A nanobody against the LPS export protein LptC

A phenylalanine stood out at this site on the target, an aromatic ring on a stretch of beta sheet crowded with glutamates and arginines. The target was LptC from Bacteroidota, the periplasmic protein of the ABC transporter that exports lipopolysaccharide.

Target sequence: MKIKIILTMLSFAVLIACNTKDNRSFVPGIYINNTSGNYSIADDTLNIQASVGNRFTIERKTGFNLIRNGKKEKREHETESWNAILDEKIGVLTETKRGKSLIFYPDSNMLMIGKRVYKKLN

Starting binder, a nanobody of 115 residues: QVQLVESGGALVQPGGSLRLSCAASGFDFDYKSMRWYRQAPGKEREWVAGMYGSSGSTSYEDSVKGRFTISRDDARNTVYLQMNSLKPEDTAVYYCNVFDYDDYWGQGTQVTVSS

Co-folded model of the target and the binder:
């Protein structure tokens, strides 16, 4: 009984340490979402970079084509810049202007904003 | 959660003026391209004016150039369409439009130019 309890506690401690490191080290990078529908085609890219402490910057680049009366219009491009703060323990990056939550899933190589999935580029 | 609410549509005489407003919420309005469209009875919805990105560059459909002006107030999250020298052919429902992951429209506001 004593040995089983000790081994269980050791295994639990190792899992906690690994998860903490994976969250912070995973966050920087380029993440892509691609969508298409009846009224638009869009590619949305987040370039996430570490700053000082738990602060991050995010450059969002969107390329899209509007679809009007069945016709694909010329491609448009937009860029936004966000500042964000990481909660390292839960793996959530919170954008400071509007409070958007970026939820990171390192095991699935992705992040989510609401229902939108962004895959990380290697 | 994106909302666009147009207002300012009215009945006016030819040669008159109107200013339309589109109040926006639920997205980062700063640097977003904003567009006005219109739909006349029995016609397809057509683009009228656009204001693009951080540059604030504007463009207009040929028939409204020199008469219509698009502008924005970022502090109020509002885009405007100033319409001068109105003609009966400007009669339409006017719609505000933004793209942010998806295509969003307001409910429209009716402009009627009639003698």
């Amino acid at each position: 009984m004593k040995i089983k309890i000790i081994l269980t506690m050791l295994s639990f401690a190792v899992l906690i340490a690994c998860n903490t490191k994976d969250n912070r080290s995973f966050v920087p990078g380029i993440y892509i979402n691609n969508t298409s529908g009846n009224y638009s085609i869009a590619d949305d890219t987040l370039n996430i970079q570490a700053s000082v402490g738990n602060r991050f910057t995010i450059e969002r680049k969107t390329g899209f084509n509007l679809i009007r009366n069945g016709k694909k219009e010329k491609r448009e491009h937009e860029t936004e810049s966000w500042n964000a703060i990481l909660d390292e323990k839960i793996g959530v990056l919170t954008e400071t202007k509007r409070g958007k939550s970026l939820i990171f899933y390192p095991d699935s190589n992705m992040l989510m904003i609401g229902k939108r999935v962004y895959k990380k580029l290697n | 959660q994106v909302q666009l609410v147009e207002s300012g549509g009215a009945l006016v005489q030819p040669g008159g003026s109107l200013r339309l407003s589109c109040a926006a919420s639920g997205f980062d309005f700063d640097y977003k391209s904003m567009r006005w469209y219109r739909q006349a009875p029995g016609k397809e919805r057509e683009w009228v004016a656009g204001m693009y990105g951080s540059s604030g560059s504007t463009s207009y459909e040929d028939s409204v150039k020199g008469r219509f002006t698009i502008s924005r107030d970022d502090a109020r999250n509002t885009v405007y369409l100033q319409m001068n020298s109105l003609k009966p052919e400007d009669t339409a429902v006017y719609y505000c439009n933004v793209f942010d992951y998806d295509d969003y429209w307001g409910q429209g506001t009716q402009v009627t130019v009639s003698s």

Residues are numbered sequentially along each chain, not by an antibody scheme. All structures and binding effects described here were computed, and none was measured. Each variant was made from the best design so far, called the template, and compared with it.

Modeling suggested that the binder lost much of its affinity upon three edits: D to E at position 28, K to Y at position 32 and Y to D at position 101. In the template's CDR1, D28 had formed a salt bridge with target K97, and K32 with target E78 and E80, while Y101 in CDR3 lay against target R60 and R116. The variant could not be placed reliably. Removing a positive charge beside two glutamates was a plausible cause, though no edit was isolated.

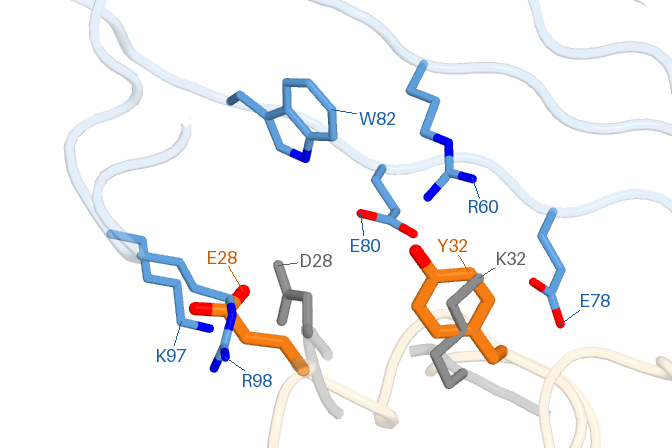
K to Y at position 32 and D to E at position 28 overlaid on the template's pose, with old side chains gray, new ones orange, and target residues including E78, E80 and K97 blue. Throughout, dashed lines are the polar contacts of just the one model drawn; the text goes by what most predictions agree on, which may be fewer bonds.

With S to I at position 33, engagement was predicted to be severely impaired. This CDR1 serine had hydrogen bonded to target E78 through both backbone and side chain. Isoleucine is bulkier and has no hydroxyl, which may explain why no dependable complex emerged.

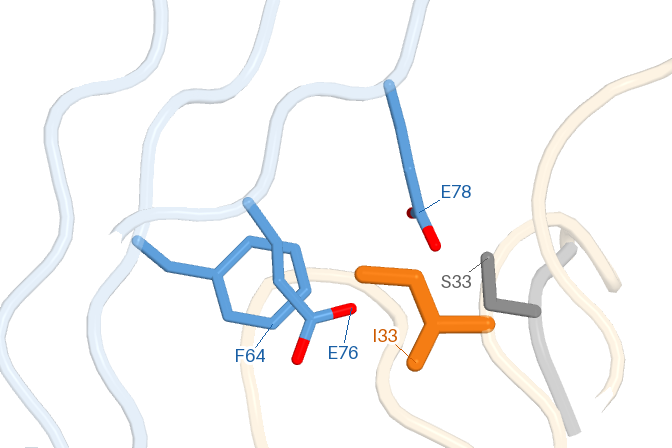
S to I at position 33 overlaid on the template's pose, with target F64, E76 and E78.

As for D to S at position 103, the modeled binding was far looser. The CDR3 aspartate had paired with target R68. A short, neutral serine cannot form that salt bridge, and the variant's position on the target was uncertain.

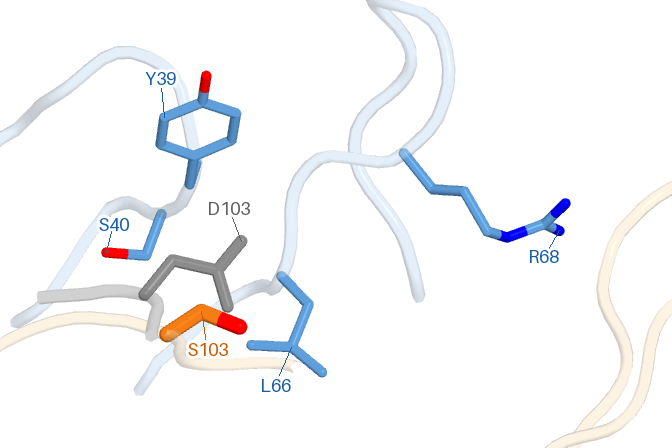
D to S at position 103, with target Y39, S40, L66 and R68.

Modeling indicated a large loss of affinity upon D to N at position 103. The asparagine rested on target L66, and target R68 lost both the salt bridge and its hydrogen bond with binder Y37. Since asparagine nearly matches aspartate in shape, the missing charge was the likely cause.

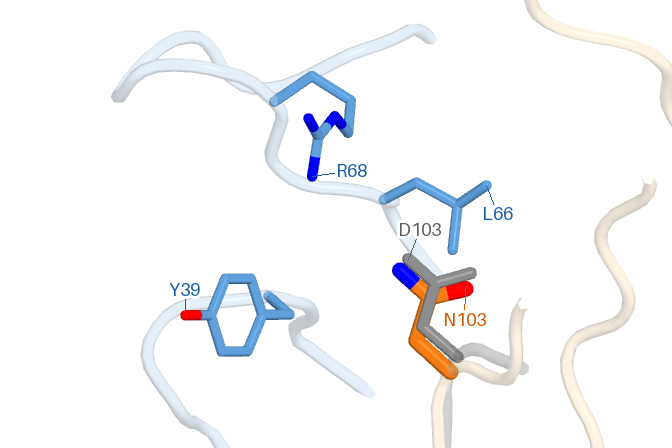
D to N at position 103, with target Y39, L66 and R68.

When the binder took on K to P at position 32, Y to F at position 101 and D to A at position 103, its predicted engagement was greatly impaired. No trustworthy pose was found. The salt bridges from K32 to target E78 and E80 and from D103 to target R68 were no longer possible, so the result said little about the phenylalanine.

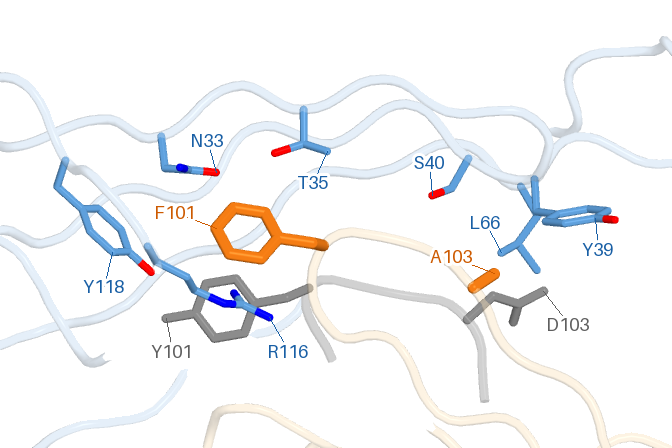
Y to F at position 101 and D to A at position 103, with target residues including T35, Y39, L66 and R116.

For D to P at position 100, binding was computed to be much looser. In CDR3, D100 had formed a salt bridge with target R60, despite lying near the like charge of target E80. Proline removes the charge and restricts the backbone, and either change could have left the variant without a settled pose.

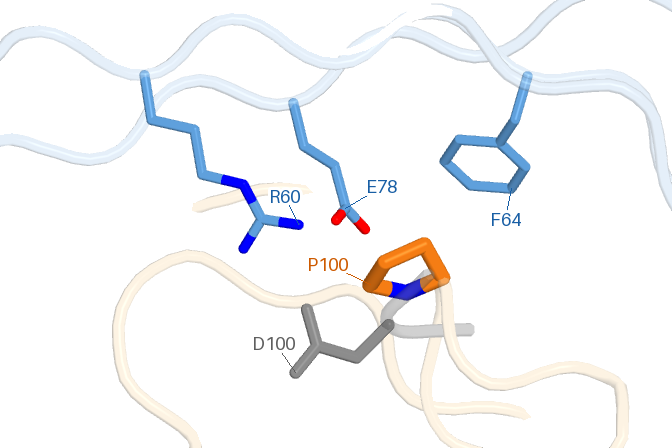
D to P at position 100 overlaid on the template's pose, with target R60, F64 and E78.

Modeled affinity fell steeply upon K to Y at position 32, F to I at position 99 and Y to G at position 101. F99 in CDR3 had covered a largely nonpolar patch formed by target S40, A42, F64 and L66. Two CDR3 rings and the salt bridges of K32 disappeared together, and without a reliable structure their contributions could not be separated.

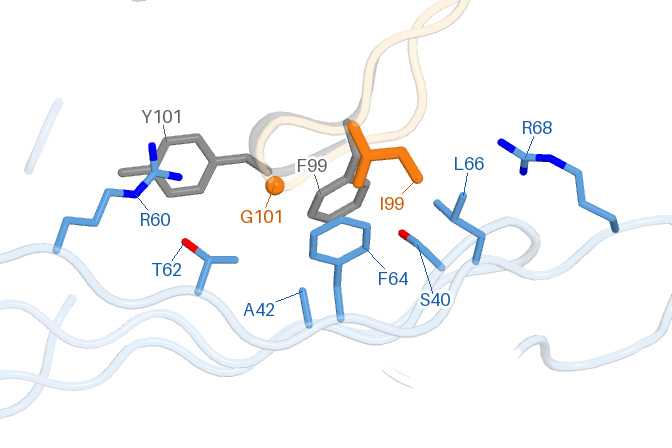
F to I at position 99 and Y to G at position 101 overlaid on the template's pose, with target residues including S40, A42, F64 and L66.

With G to K at position 26, F to L at position 27 and Y to F at position 101, engagement was expected to be strongly impaired. In CDR1, K26 and L27 only grazed the target loop around R98, and the backbone hydrogen bond from position 27 was gone. F101 met target D44, W82 and Y118 as well as R60 and R116, but the binder shifted, and the side chains of K32 and S33 lost their bonds to target E78. The added packing apparently did not compensate.

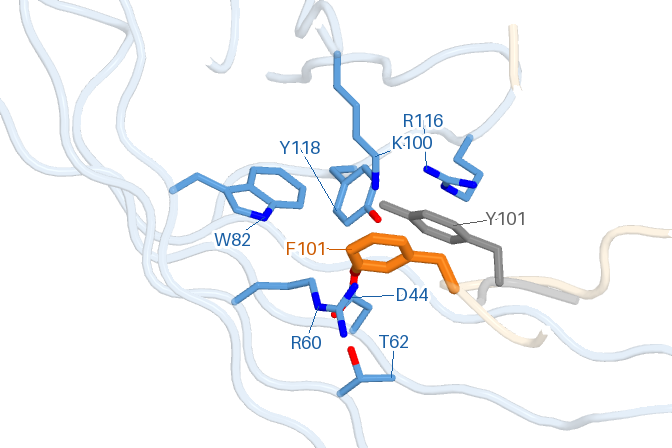
Y to F at position 101, with target residues including D44, R60, W82, R116 and Y118.

As for F to D at position 27, predicted binding was far looser. The aspartate merely brushed target R98, and the binder moved, breaking the salt bridge from D28 to target K97 and the backbone bond from S33 to target E78. A ring at this position often supports the fold of CDR1, so the damage may have been indirect.

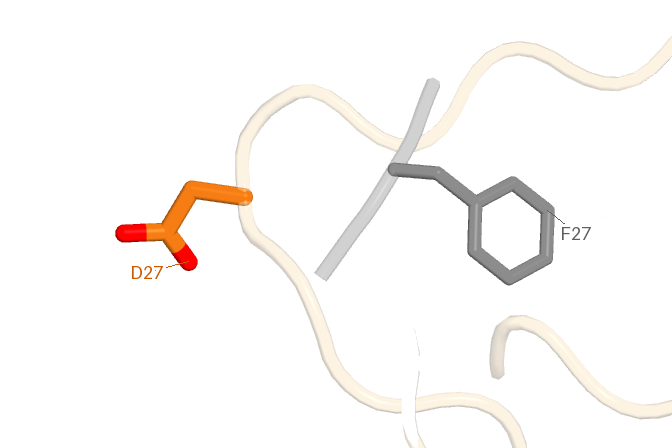
F to D at position 27, with the template laid onto the variant's pose and no target residue near enough to draw.

Modeling suggested a large loss of affinity upon S to D at position 33. The edit put an acid where serine had bonded to target E78, inviting repulsion, and no credible complex resulted. Together with the isoleucine result, this pointed to a need for a small, neutral hydrogen bond donor.

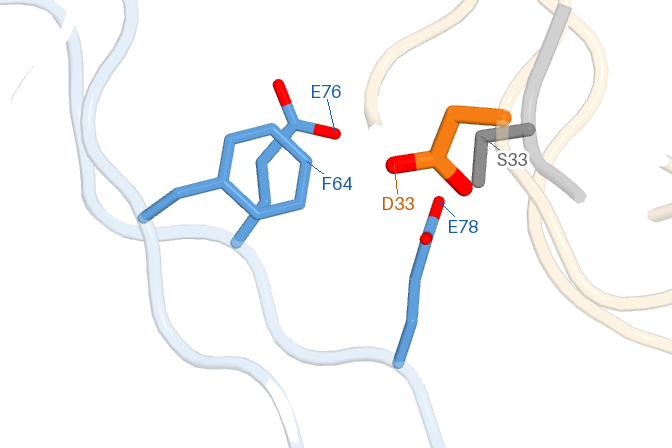
S to D at position 33 overlaid on the template's pose, with target F64, E76 and E78.

When the binder took on F to I at position 99, Y to F at position 101 and D to E at position 103, its predicted engagement was enhanced. I99 kept contact with target S40 and F64 but gave up A42 and L66. F101 left target R60, stayed against R116, and spread over N33 to T35 and A42 to D44. E103 exchanged the salt bridge with target R68 for hydrogen bonds to the backbone of target N38, Y39 and S40 and to the S40 side chain. In the binder's framework, Y37 let go of target R68 and R45 settled against target Y39, while R35 in CDR1 lost its salt bridge with target E76.

Backbone amides in a loop can cradle a carboxylate, and the longer glutamate plausibly reached such a site, although no single edit could be credited. All three edits were carried forward in the new template.

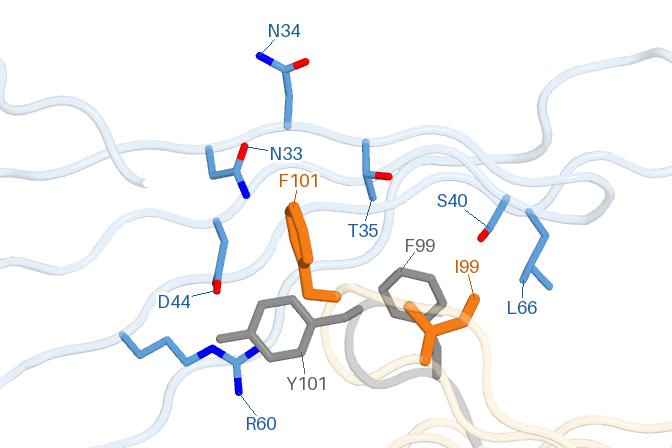
Y to F at position 101 and F to I at position 99, with target residues including N33, T35, S40, D44 and L66.

For G to T at position 26, binding was computed to be much looser. Both residues made only glancing contact with target R98, but the backbone hydrogen bonds from binder F27 to target R98 and from binder D100 to target R116 vanished. The residue's own contacts did not explain the loss. Glycine may have allowed a CDR1 conformation that larger residues disfavor.

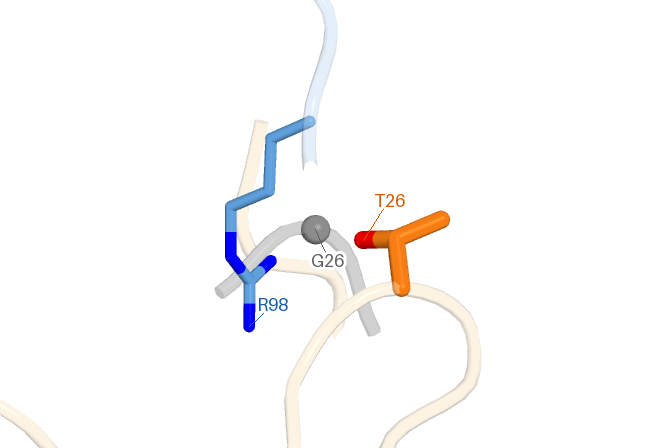
G to T at position 26, with target R98.

Modeled affinity dropped sharply upon R to K at position 35, D to L at position 100 and Y to D at position 104. Binder R35 had leaned on target L66, D100 had paired with target R60, and both the D100 backbone and Y104 had hydrogen bonded to target R116. The variant could not be placed with confidence, perhaps because this polar network was disrupted at several points.

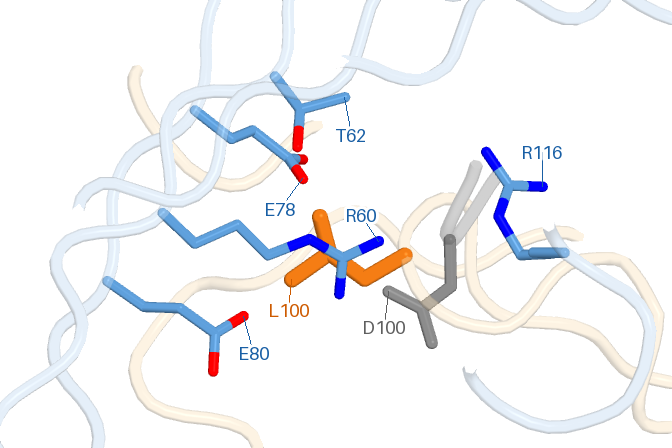
D to L at position 100, with target residues including R60, E80 and R116.

With F to P at position 101, engagement was predicted to be greatly enhanced. Proline kept a smaller footprint than phenylalanine, touching target T35, D44 and R116, and binder R35 regained its salt bridge with target E76. A large contact area at this position therefore seemed unnecessary, and proline may instead have held CDR3 in a favorable turn. This variant became the template.

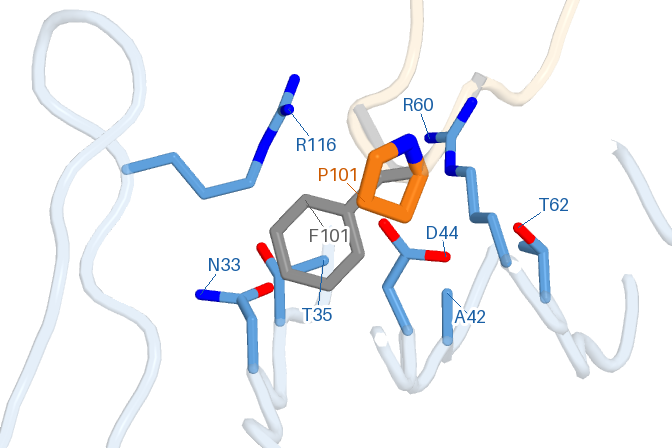
F to P at position 101, with target residues including T35, D44 and R116.

As for F to Y at position 27, the variant was predicted to bind about as well as the template, which was retained. Tyrosine skimmed target E78 and R98 without the earlier backbone bond to R98, and binder K32 switched its salt bridge from target E78 to E80. Set beside the aspartate result, this suggested that the ring mattered more than that hydrogen bond.

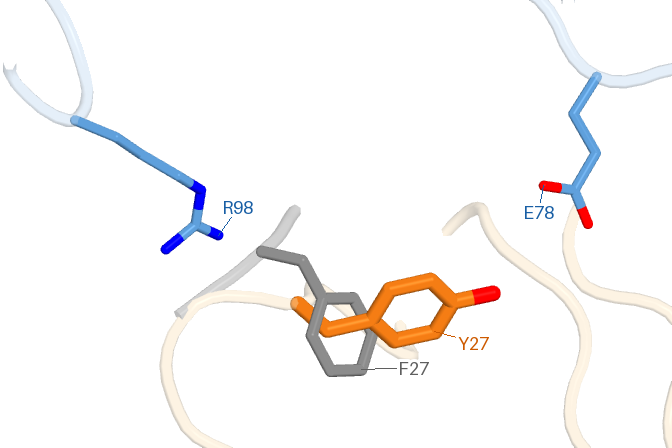
F to Y at position 27, with target E78 and R98.

Modeling indicated a heavy loss of affinity upon S to D at position 33, Y to E at position 52 and D to R at position 102. Binder S33 had bonded to target E78, Y52 in CDR2 had rested against target E76, and D102 in CDR3 had paired with target R116. Each edit set a charge beside a like one, a probable reason why no convincing pose emerged, though the edit at position 33 had been very costly even alone.

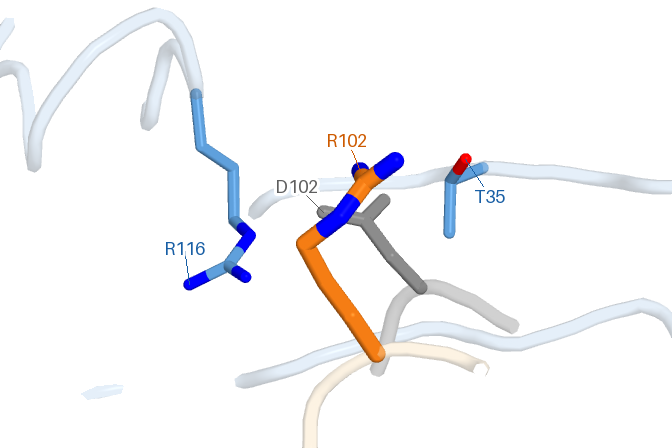
D to R at position 102 overlaid on the template's pose, with target T35 and R116.

The best design overall carried F to I at position 99, Y to P at position 101 and D to E at position 103. It was predicted to bind far better than the starting nanobody, with a confidently modeled interface.

Final sequence: QVQLVESGGALVQPGGSLRLSCAASGFDFDYKSMRWYRQAPGKEREWVAGMYGSSGSTSYEDSVKGRFTISRDDARNTVYLQMNSLKPEDTAVYYCNVIDPDEYWGQGTQVTVSS

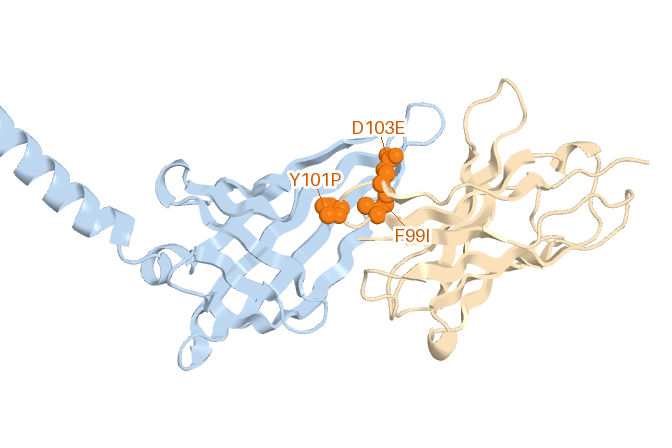
The whole final complex, with the target pale blue, the binder pale orange and the side chains that differ from the start as orange spheres.

The predictions favored a binder that matched the charges around target F64 and covered that ring with a nonpolar side chain, such as isoleucine at position 99. In CDR3, the best design placed acids at positions 100 and 102 against target R60 and R116, proline at 101, glutamate at 103 against the backbone of target N38 to S40, and tyrosine at 104 beside target R116. In CDR1, the predictions favored glycine at 26, an aromatic ring at 27 and serine at 33 for target E78. Binder D28 faced target K97 and R98, and binder K32 and R35 faced target E78 and E76, though these positions, like 99, 102 and 104, were edited only in combination.

The changes to avoid were a neutral residue at 103, bulk or negative charge at 33, a side chain at 26, loss of the ring at 27 and replacement of the aspartate at 100. Proline had to be placed exactly, since it was strongly favored at 101 and strongly disfavored one residue earlier.